A minibinder against an Actinomycetota peptidase domain

The target is a peptidase S24/S26A/S26B/S26C domain-containing protein from an Actinomycetota bacterium, and the sequence shown may be just one domain of it. The site spans several strands and neighbouring loops, with a mix of hydrophobic, polar and charged side chains.

Target sequence: MYQGWLGQGWLGHNGVVWWRPNTWGIAKVEGLSMVPTLAPRDKILVHYGAHWGVGDIVLVSQGLRTDVKRVTQVTGQEVWVEGDNALVSIDSRQYGSIAIEQVVAKAIVRLPNLRWKFGSRTKQ

The binder has 91 residues, arranged as an N-terminal strand followed by three helices.

Starting sequence: DEVVVYHFNSKKYSKEERAERVRNIGDLILDDQDDVSGKKIAIKFAKAIEDIINEVDESDEDAEKNADKVEKKIEKEIQEFLEELEKAKAQ

Predicted starting complex, target first:
Amino acid sequence: MYQGWLGQGWLGHNGVVWWRPNTWGIAKVEGLSMVPTLAPRDKILVHYGAHWGVGDIVLVSQGLRTDVKRVTQVTGQEVWVEGDNALVSIDSRQYGSIAIEQVVAKAIVRLPNLRWKFGSRTKQ
Amino acid sequence: DEVVVYHFNSKKYSKEERAERVRNIGDLILDDQDDVSGKKIAIKFAKAIEDIINEVDESDEDAEKNADKVEKKIEKEIQEFLEELEKAKAQ
């Protein structure tokens, strides 16, 4: 029963009981593959188990790594994902489609990138 | 390509563990910036989100029908969070 949730560290526990399809998280973007839609240090609210489809931004489990990509095609149980920055994204254009179970969460909203320090901001 | 995720989930954790997780989420949101007012606002926001998620998850077999309600509540909390941050920034 590992097909749906192949993320890190959870495989050694109660299996299906460990699945939390309605859980939420804050994801910090650390890569460049979604530029200009998402930039490094952007924070996004993500929802595990949300319904998603073509056009949505999702989190993709790649073993020990979690990536952020856009779903561009769904065929049966296979998903084609691409980063919005084609120049740097390593995605389905390189490794082909992924299993639908590797899509683990939907990006719901991007939080503003807040770069301010106490007493250092000036009016703009 | 890569993301780091902090999950909202307080059901399996002690009160002390939950407080630690909420602080960590708040610090993540502000990217560890040195701002006491902003940090308090982010921690308040993270706690509010976790409360919303925990209220809905316990009582309903049809989680998808409730997802719209949760999303609307969270969107409201996001707007309040942004307004509080703008106030703190403007002083």
């Amino acid at each position: 029963m590992y097909q749906g949730w192949l993320g890190q560290g959870w495989l050694g526990h109660n299996g299906v009981v460990w699945w939390r399809p309605n859980t939420w998280g804050i994801a910090k973007v650390e890569g460049l593959s979604m530029v200009p839609t998402l930039a490094p240090r952007d924070k996004i609210l993500v929802h595990y188990g949300a319904h998603w489809g073509v056009g949505d931004i999702v989190l993709v489990s790649q073993g020990l790594r979690t990536d952020v990509k856009r779903v561009t095609q769904v065929t049966g149980q296979e998903v084609w994902v691409e980063g919005d920055n084609a120049l740097v994204s390593i995605d389905s254009r390189q490794y082909g489609s992924i299993a639908i179970e590797q899509v683990v969460a939907k990006a719901i909203v991007r939080l503003p990138n807040l770069r301010w320090k106490f007493g250092s901001r000036t009016k703009q | 390509d890569e993301v780091v995720v902090y999950h909202f989930n307080s059901k399996k954790y002690s009160k002390e563990e939950r407080a630690e997780r909420v602080r960590n989420i708040g610090d993540l949101i502000l990217d560890d910036q040195d701002d006491v007012s902003g940090k308090k606002i982010a921690i308040k926001f993270a706690k509010a989100i976790e409360d919303i998620i925990n209220e809905v998850d316990e009582s309903d077999e049809d989680a998808e029908k409730n997802a719209d309600k949760v999303e609307k509540k969270i969107e409201k909390e996001i707007q309040e969070f942004l307004e509080e941050l703008e106030k703190a920034k403007a002083q």

All structures and changes in binding described here come from computation, with nothing measured in the laboratory. Each trial mutates the baseline, meaning the best binder design so far, and is compared with it.

Q: What happens with L28F in the binder's first helix and Q33V in the following loop?

A: The variant scores about level with the baseline, which is kept. Phenylalanine rests against target I26 and K28 just as leucine does, so the larger ring finds no new partner. Binder Q33 lies against target R115, whereas valine only brushes target L114.

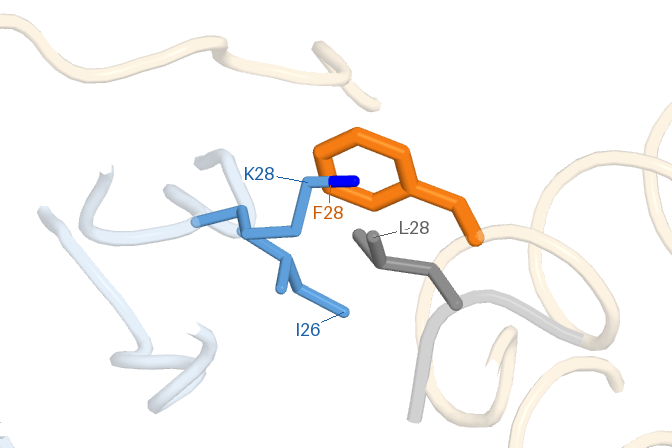
L28F beside target I26 and K28, with the old side chain in gray, the new one in orange and target residues in blue. Only one of the repeated predictions is pictured each time, with dashes for its possible hydrogen bonds; the description keeps to bonds found in a majority of the models.

Q: How does the design fare with V3P in the strand and I74L in the third helix?

A: It scores far below the baseline, and no reliable bound structure emerges. Binder V3 nestles among target A27, K28, V29, L59, T66 and V68 and shares a backbone hydrogen bond with T66. Proline lacks an amide hydrogen and probably disrupts this strand pairing. Binder I74 meets target W24 and L45, so its mutation may also contribute.

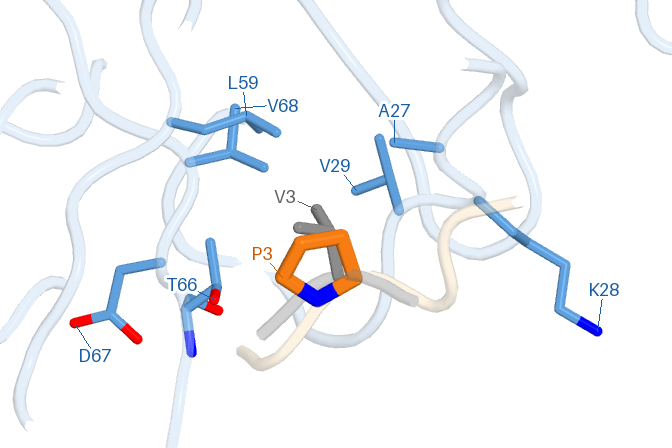
V3P with target A27, V29, L59, T66 and V68.

Q: What do the strand mutations E2N and V4T do?

A: The modelled interaction is essentially unchanged, and neither is adopted. The backbone bonds to target E30 and K28 persist. Asparagine removes a negative charge close to target E30, and threonine adds a hydrogen bond to that residue, but these plausible benefits bring no net gain.

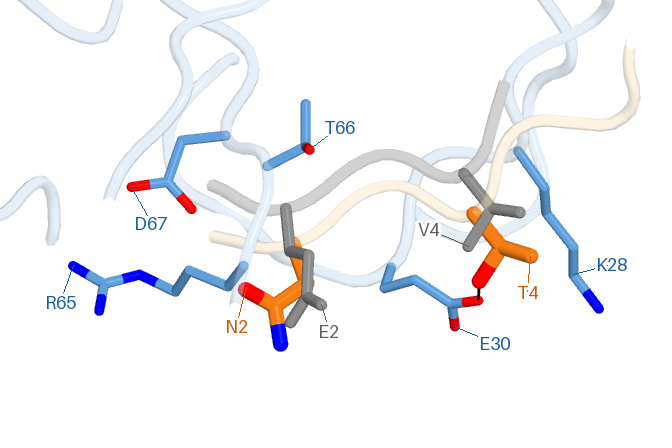
E2N and V4T near target K28, E30 and R65.

Q: What follows from A67T and V70M, both in the third helix?

A: The modelled interface improves, and this becomes the baseline. Binder A67 only grazes target H47, while threonine touches target N22 and hydrogen-bonds to it. Methionine keeps valine's contact with target W24 and also reaches N22. Fuller coverage of this patch may explain the gain, though neither mutation is tested alone. Elsewhere, binder E2 gains hydrogen bonds to target G31 and S33.

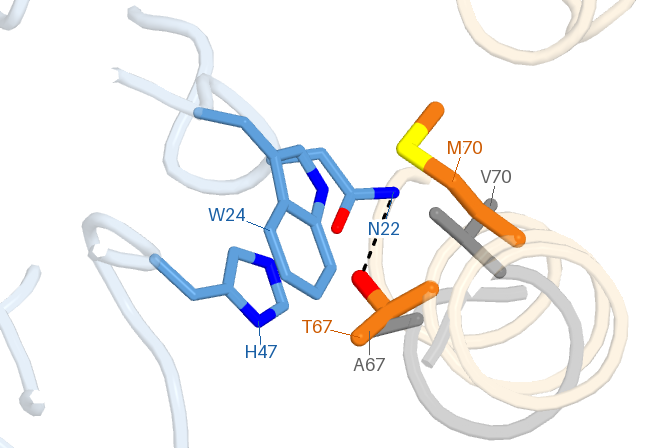
A67T and V70M with target N22, W24 and H47, the old binder overlaid on the new pose.

Q: How do F8Y, in the loop after the strand, and E86Q, in the third helix, affect the design?

A: The variant is expected to be a much weaker binder and cannot be placed on the target with confidence. Binder F8 lies over target W24, G25 and I26 and bonds to the W24 backbone, while binder E86 has no lasting target contact. The likelier cause is tyrosine's hydroxyl, which needs room and a polar partner.

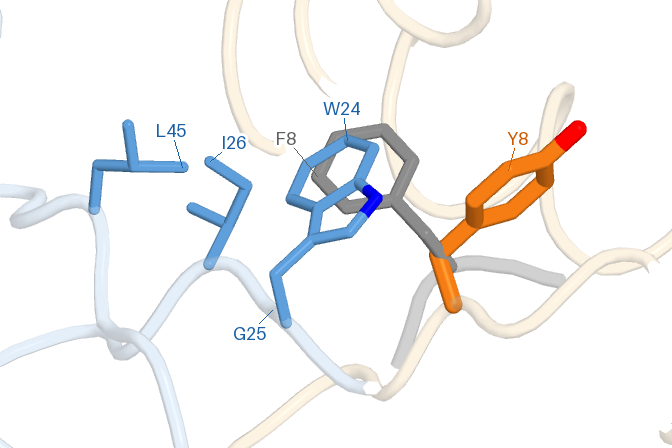
F8Y beside target W24, G25, I26 and L45.

Q: Where does V3L in the strand, with A90Y near the C-terminus, leave the design?

A: It scores far below the baseline, with its bound position uncertain. Binder A90 does not engage the target, which points toward position 3. Leucine is hydrophobic too, but it is longer than valine and less suited to strands, so it may not fit among target A27, V29, L59 and V68.

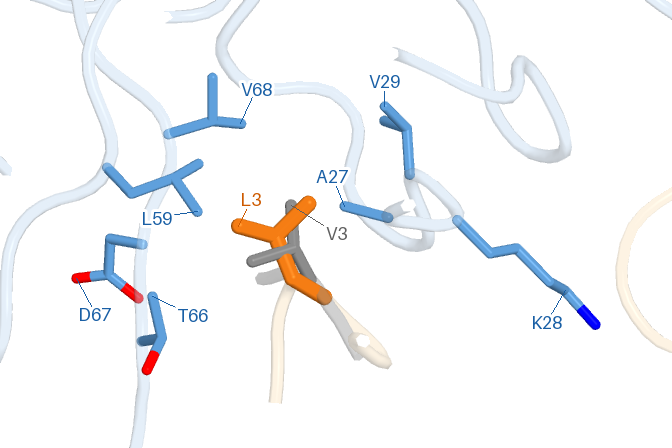
V3L among target A27, V29, L59, T66 and V68.

Q: What comes of the loop mutations F8M and D60L, plus E64G in the third helix?

A: The modelled interaction gets weaker. Methionine preserves the contacts with target W24, G25 and I26, binder L60 skims target R20 and N22, and position 64 has no steady partner either way. Binder V5 loses target Y48, and binder I29 loses target L111. A flexible chain may replace the ring imperfectly, and glycine may loosen the helix, but the effects cannot be separated.

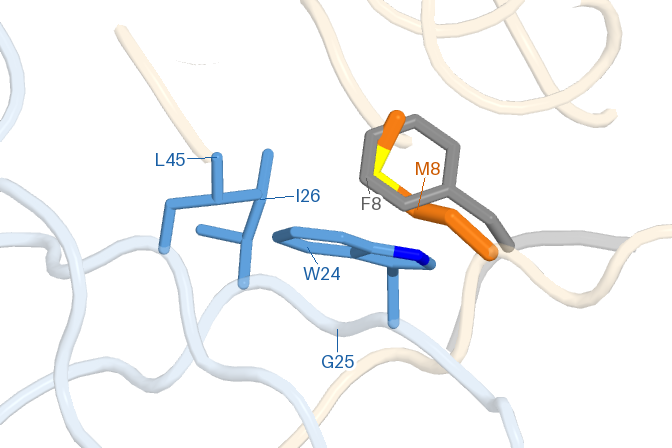
F8M with target W24, G25, I26 and L45.

Q: What is the effect of V4T in the strand, L28V in the first helix and A88L in the third?

A: This design is expected to be a stronger binder, and all three carry forward. Threonine keeps the backbone bond to target K28 and offers its hydroxyl to target E30. Valine at 28 gives up target I26 and scarcely reaches target K43. Leucine at 88 meets target W116 where alanine has no partner, and binder K89 joins it there. Since V4T brings no gain when paired with E2N, its hydrogen bond may not be the whole explanation.

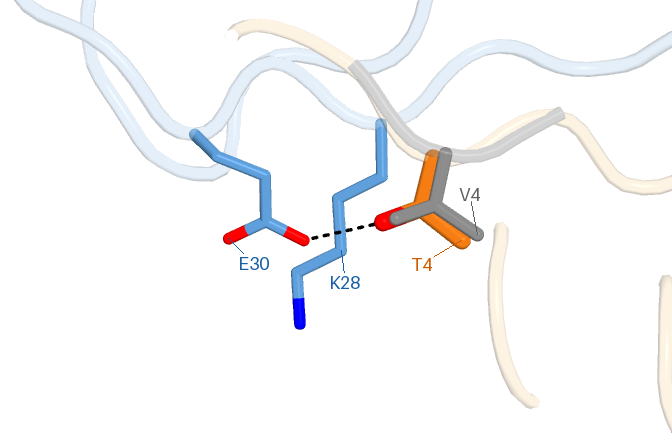
V4T beside target K28 and E30.

Q: How does the design respond to D31N and D34T in a loop, with I78E in the third helix?

A: The modelled interface deteriorates sharply, leaving no trustworthy pose. Binder D31 forms salt bridges with target K28 and K43, which neutral asparagine cannot do. Binder I78 sits against target L45 and V109, an unfavorable setting for a carboxylate. Either mutation could account for the drop, while binder D34 has no steady contact to lose.

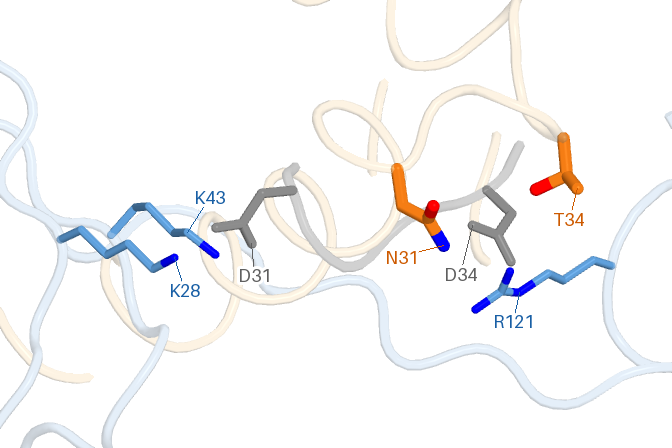
D31N and D34T with target K28, K43 and R121, the variant overlaid on the earlier design's pose.

Q: What about E2A in the strand, I29E in the first helix and M70S in the third?

A: The variant scores far below the baseline, and its placement is unresolved. Alanine cannot make binder E2's salt bridge to target K69. Glutamate puts a charge where binder I29 touches target I26 and L111, and serine is much shorter than the methionine spanning target N22 and W24. Lost hydrophobic packing is a reasonable, unproven explanation.

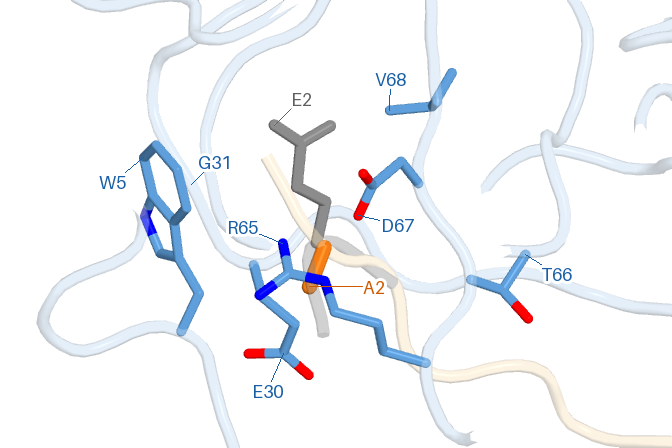
E2A near target E30, G31, T66, D67 and V68.

Q: What results from pairing E2N in the strand with F81Y in the third helix?

A: The modelled interaction gets stronger, and both join the baseline. Asparagine retains only the backbone bond to target E30, giving up glutamate's other hydrogen bonds and its salt bridge to target K69, but also its repulsion with target D67. Tyrosine stays on target L111 and leaves P112. Elsewhere, binder F8, D35 and I49 gain contacts with target T23, L114 and L45, respectively. The local contacts do not clearly explain the gain, and E2N with V4T makes no difference in the earlier trial.

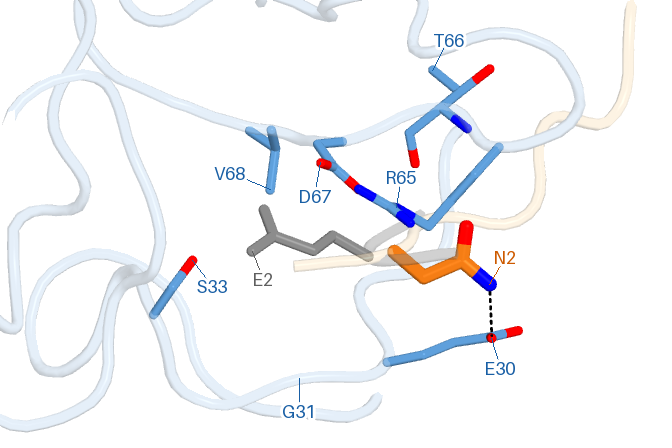
E2N with target E30, G31, S33 and D67.

Q: How does F8Y in the loop fare alongside E64A in the third helix?

A: The modelled interface deteriorates greatly. The binder shifts, and tyrosine holds on to target W24 but loses G25, I26 and the backbone bond to T23. Position 64 only brushes target H51 before and after. This repeats the earlier F8Y result with a different companion, strengthening the inference that the hydroxyl does not fit.

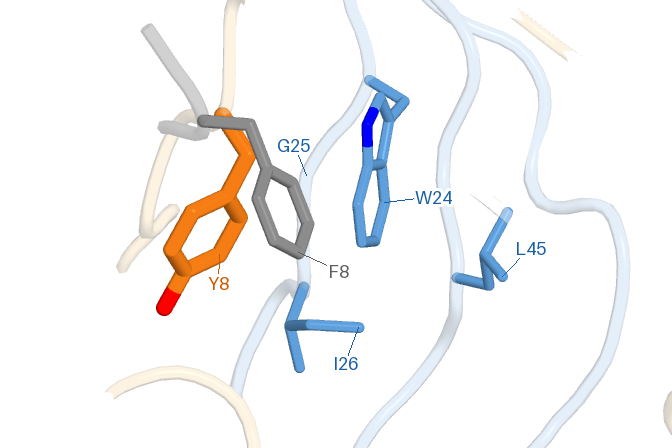
F8Y near target W24, G25, I26 and L45.

Q: What do H7P in the strand and K89A in the third helix do?

A: Predicted binding stays about the same, so the baseline stands. Proline gives up histidine's hydrogen bond and packing with target Y48 and lightly touches target W24 and G25. Position 89 trades target L114 for K117. The Y48 contact appears dispensable, and proline may be easier to accommodate at the strand's end than at position 3.

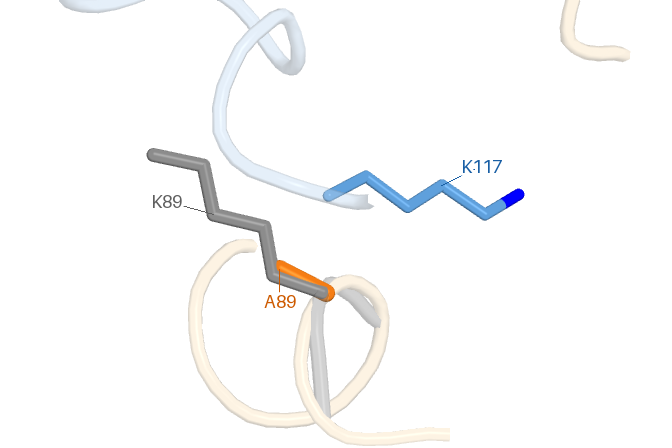
K89A with target K117, the old binder overlaid on the new pose.

Q: What is the outcome of I25A in the first helix with Q33F in the following loop?

A: A much weaker binder is expected. Binder I25 has only a marginal contact with target I26 to lose, and phenylalanine lies against target L114 as glutamine does. These contacts explain little. Nearby, binder I29 and D35 lose target L111 and L114, while binder D32 gains a salt bridge to target R41, so the helix and loop may be rearranging.

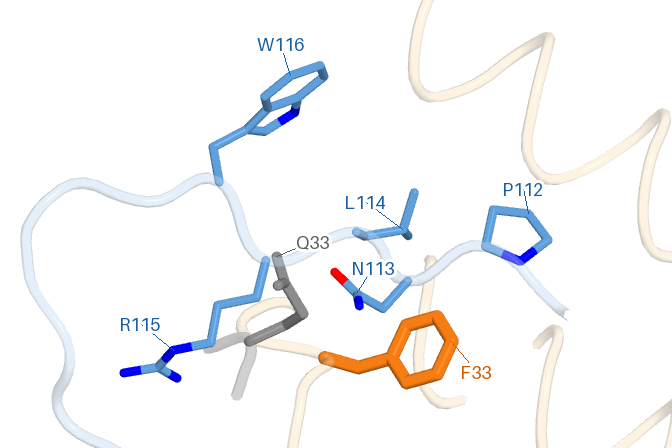
Q33F beside target N113, L114, R115 and W116.

Q: How do F8H in the loop and N66Y in the third helix compare with the baseline?

A: The pair scores far below it, without a dependable model of the complex. Histidine is smaller and more polar than phenylalanine and probably suits the surface of target W24, G25 and I26 poorly. Binder N66 hardly reaches target N22, although a bulky tyrosine there could also interfere.

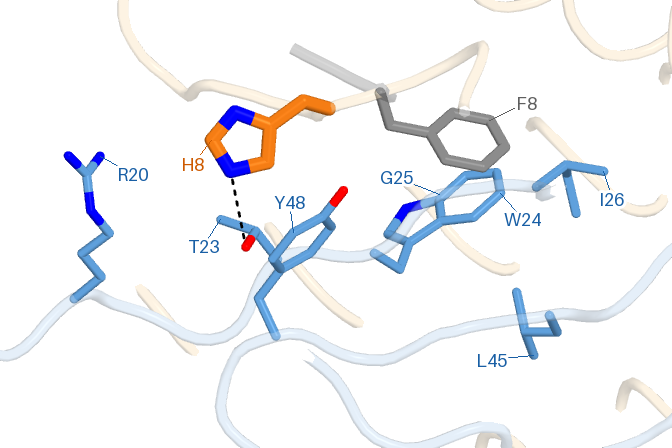
F8H with target T23, W24, G25, I26 and L45.

Q: What happens with Y6L in the strand and L82E in the third helix?

A: The modelled interaction holds steady, and neither mutation is kept. Position 6 pairs with target I26 through its backbone, which leucine does equally well. Glutamate at 82 still rests against target P112, perhaps using its methylene groups while the charge faces water.

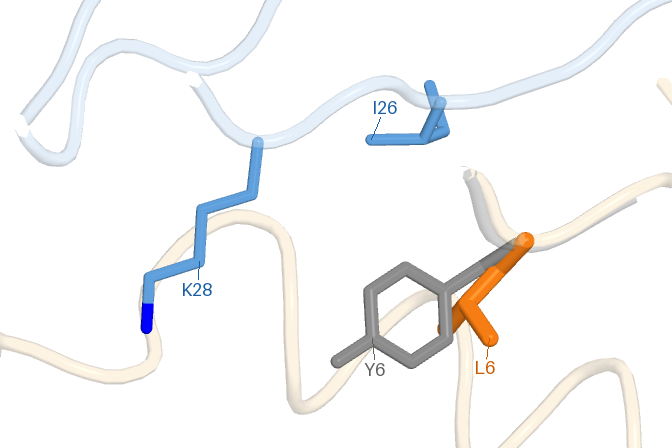
Y6L beside target I26 and K28.

Q: What follows from D31V in the loop and L88A in the third helix?

A: The modelled interaction gets much weaker, and the binder moves on the target. Valine loses the salt bridges to target K28 and K43, and alanine loses leucine's contact, which in this baseline is with target L114. Earlier baselines manage with alanine at 88, and the D31N trial also falls steeply, so the missing charge is the stronger suspect.

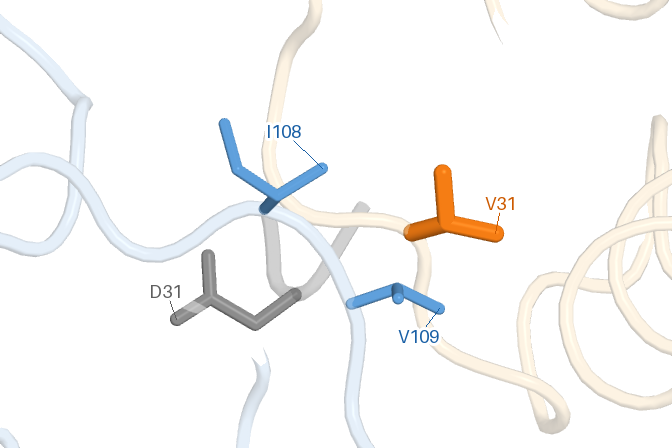
D31V with target I108 and V109, the old binder overlaid on the new pose.

Q: How does V3L in the strand combine with the loop mutations F8Q and Q33I?

A: The design scores far below the baseline and has no well-defined bound pose. Leucine enlarges the side chain enclosed by target A27, V29, L59 and V68, while glutamine replaces the ring on target W24, G25 and I26 with a polar amide. Earlier trials implicate both positions, though changing binder Q33 beside target L114 may add to the loss.

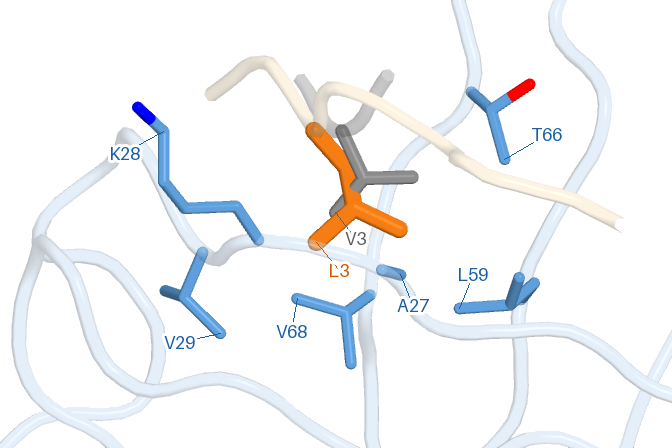
V3L with target A27, K28, V29, L59, T66 and V68.

The best design overall carries E2N, V4T, L28V, A67T, V70M, F81Y and A88L. It scores far above the starting design, and its interface is predicted with confidence.

Final sequence: DNVTVYHFNSKKYSKEERAERVRNIGDVILDDQDDVSGKKIAIKFAKAIEDIINEVDESDEDAEKNTDKMEKKIEKEIQEYLEELEKLKAQ

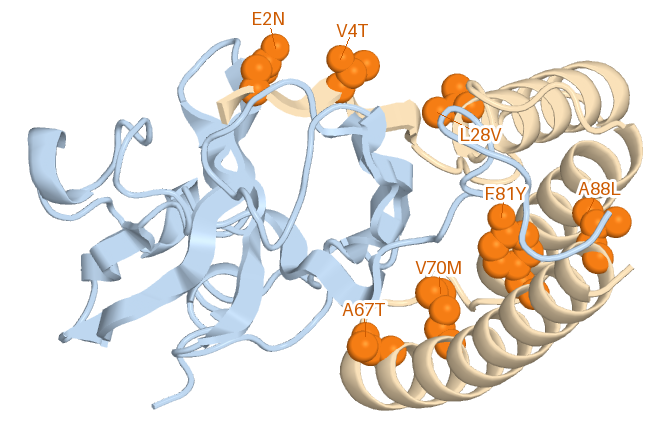
The final complex, with the target in pale blue, the binder in pale orange and side chains that differ from the start as orange spheres.

The predictions favor a binder strand that pairs through its backbone with target I26, K28 and E30 on one side and T66 and V68 on the other. They favor a compact valine at binder position 3, phenylalanine at 8 over target W24, G25 and I26, and aspartate at 31 to meet target K28 and K43. Because the mutations come in groups, each preference is an inference.

Around these anchors, the models favor hydrophobic side chains at binder positions 29, 74 and 78, covering target W24, I26, L45, V109 and L111. Gains accompany threonine at 67 with methionine at 70, beside target N22 and W24. They also accompany combinations that place small, neutral polar residues at binder positions 2 and 4 near target E30, tyrosine at 81 on target L111, and leucine at 88 near target L114 and W116. Binder positions 6, 7, 28, 82 and 89 appear more tolerant.

The predictions argue against proline or leucine at binder position 3, replacing F8 even with tyrosine, removing the charge at 31, putting glutamate at 29 or 78, and combining I25A with Q33F.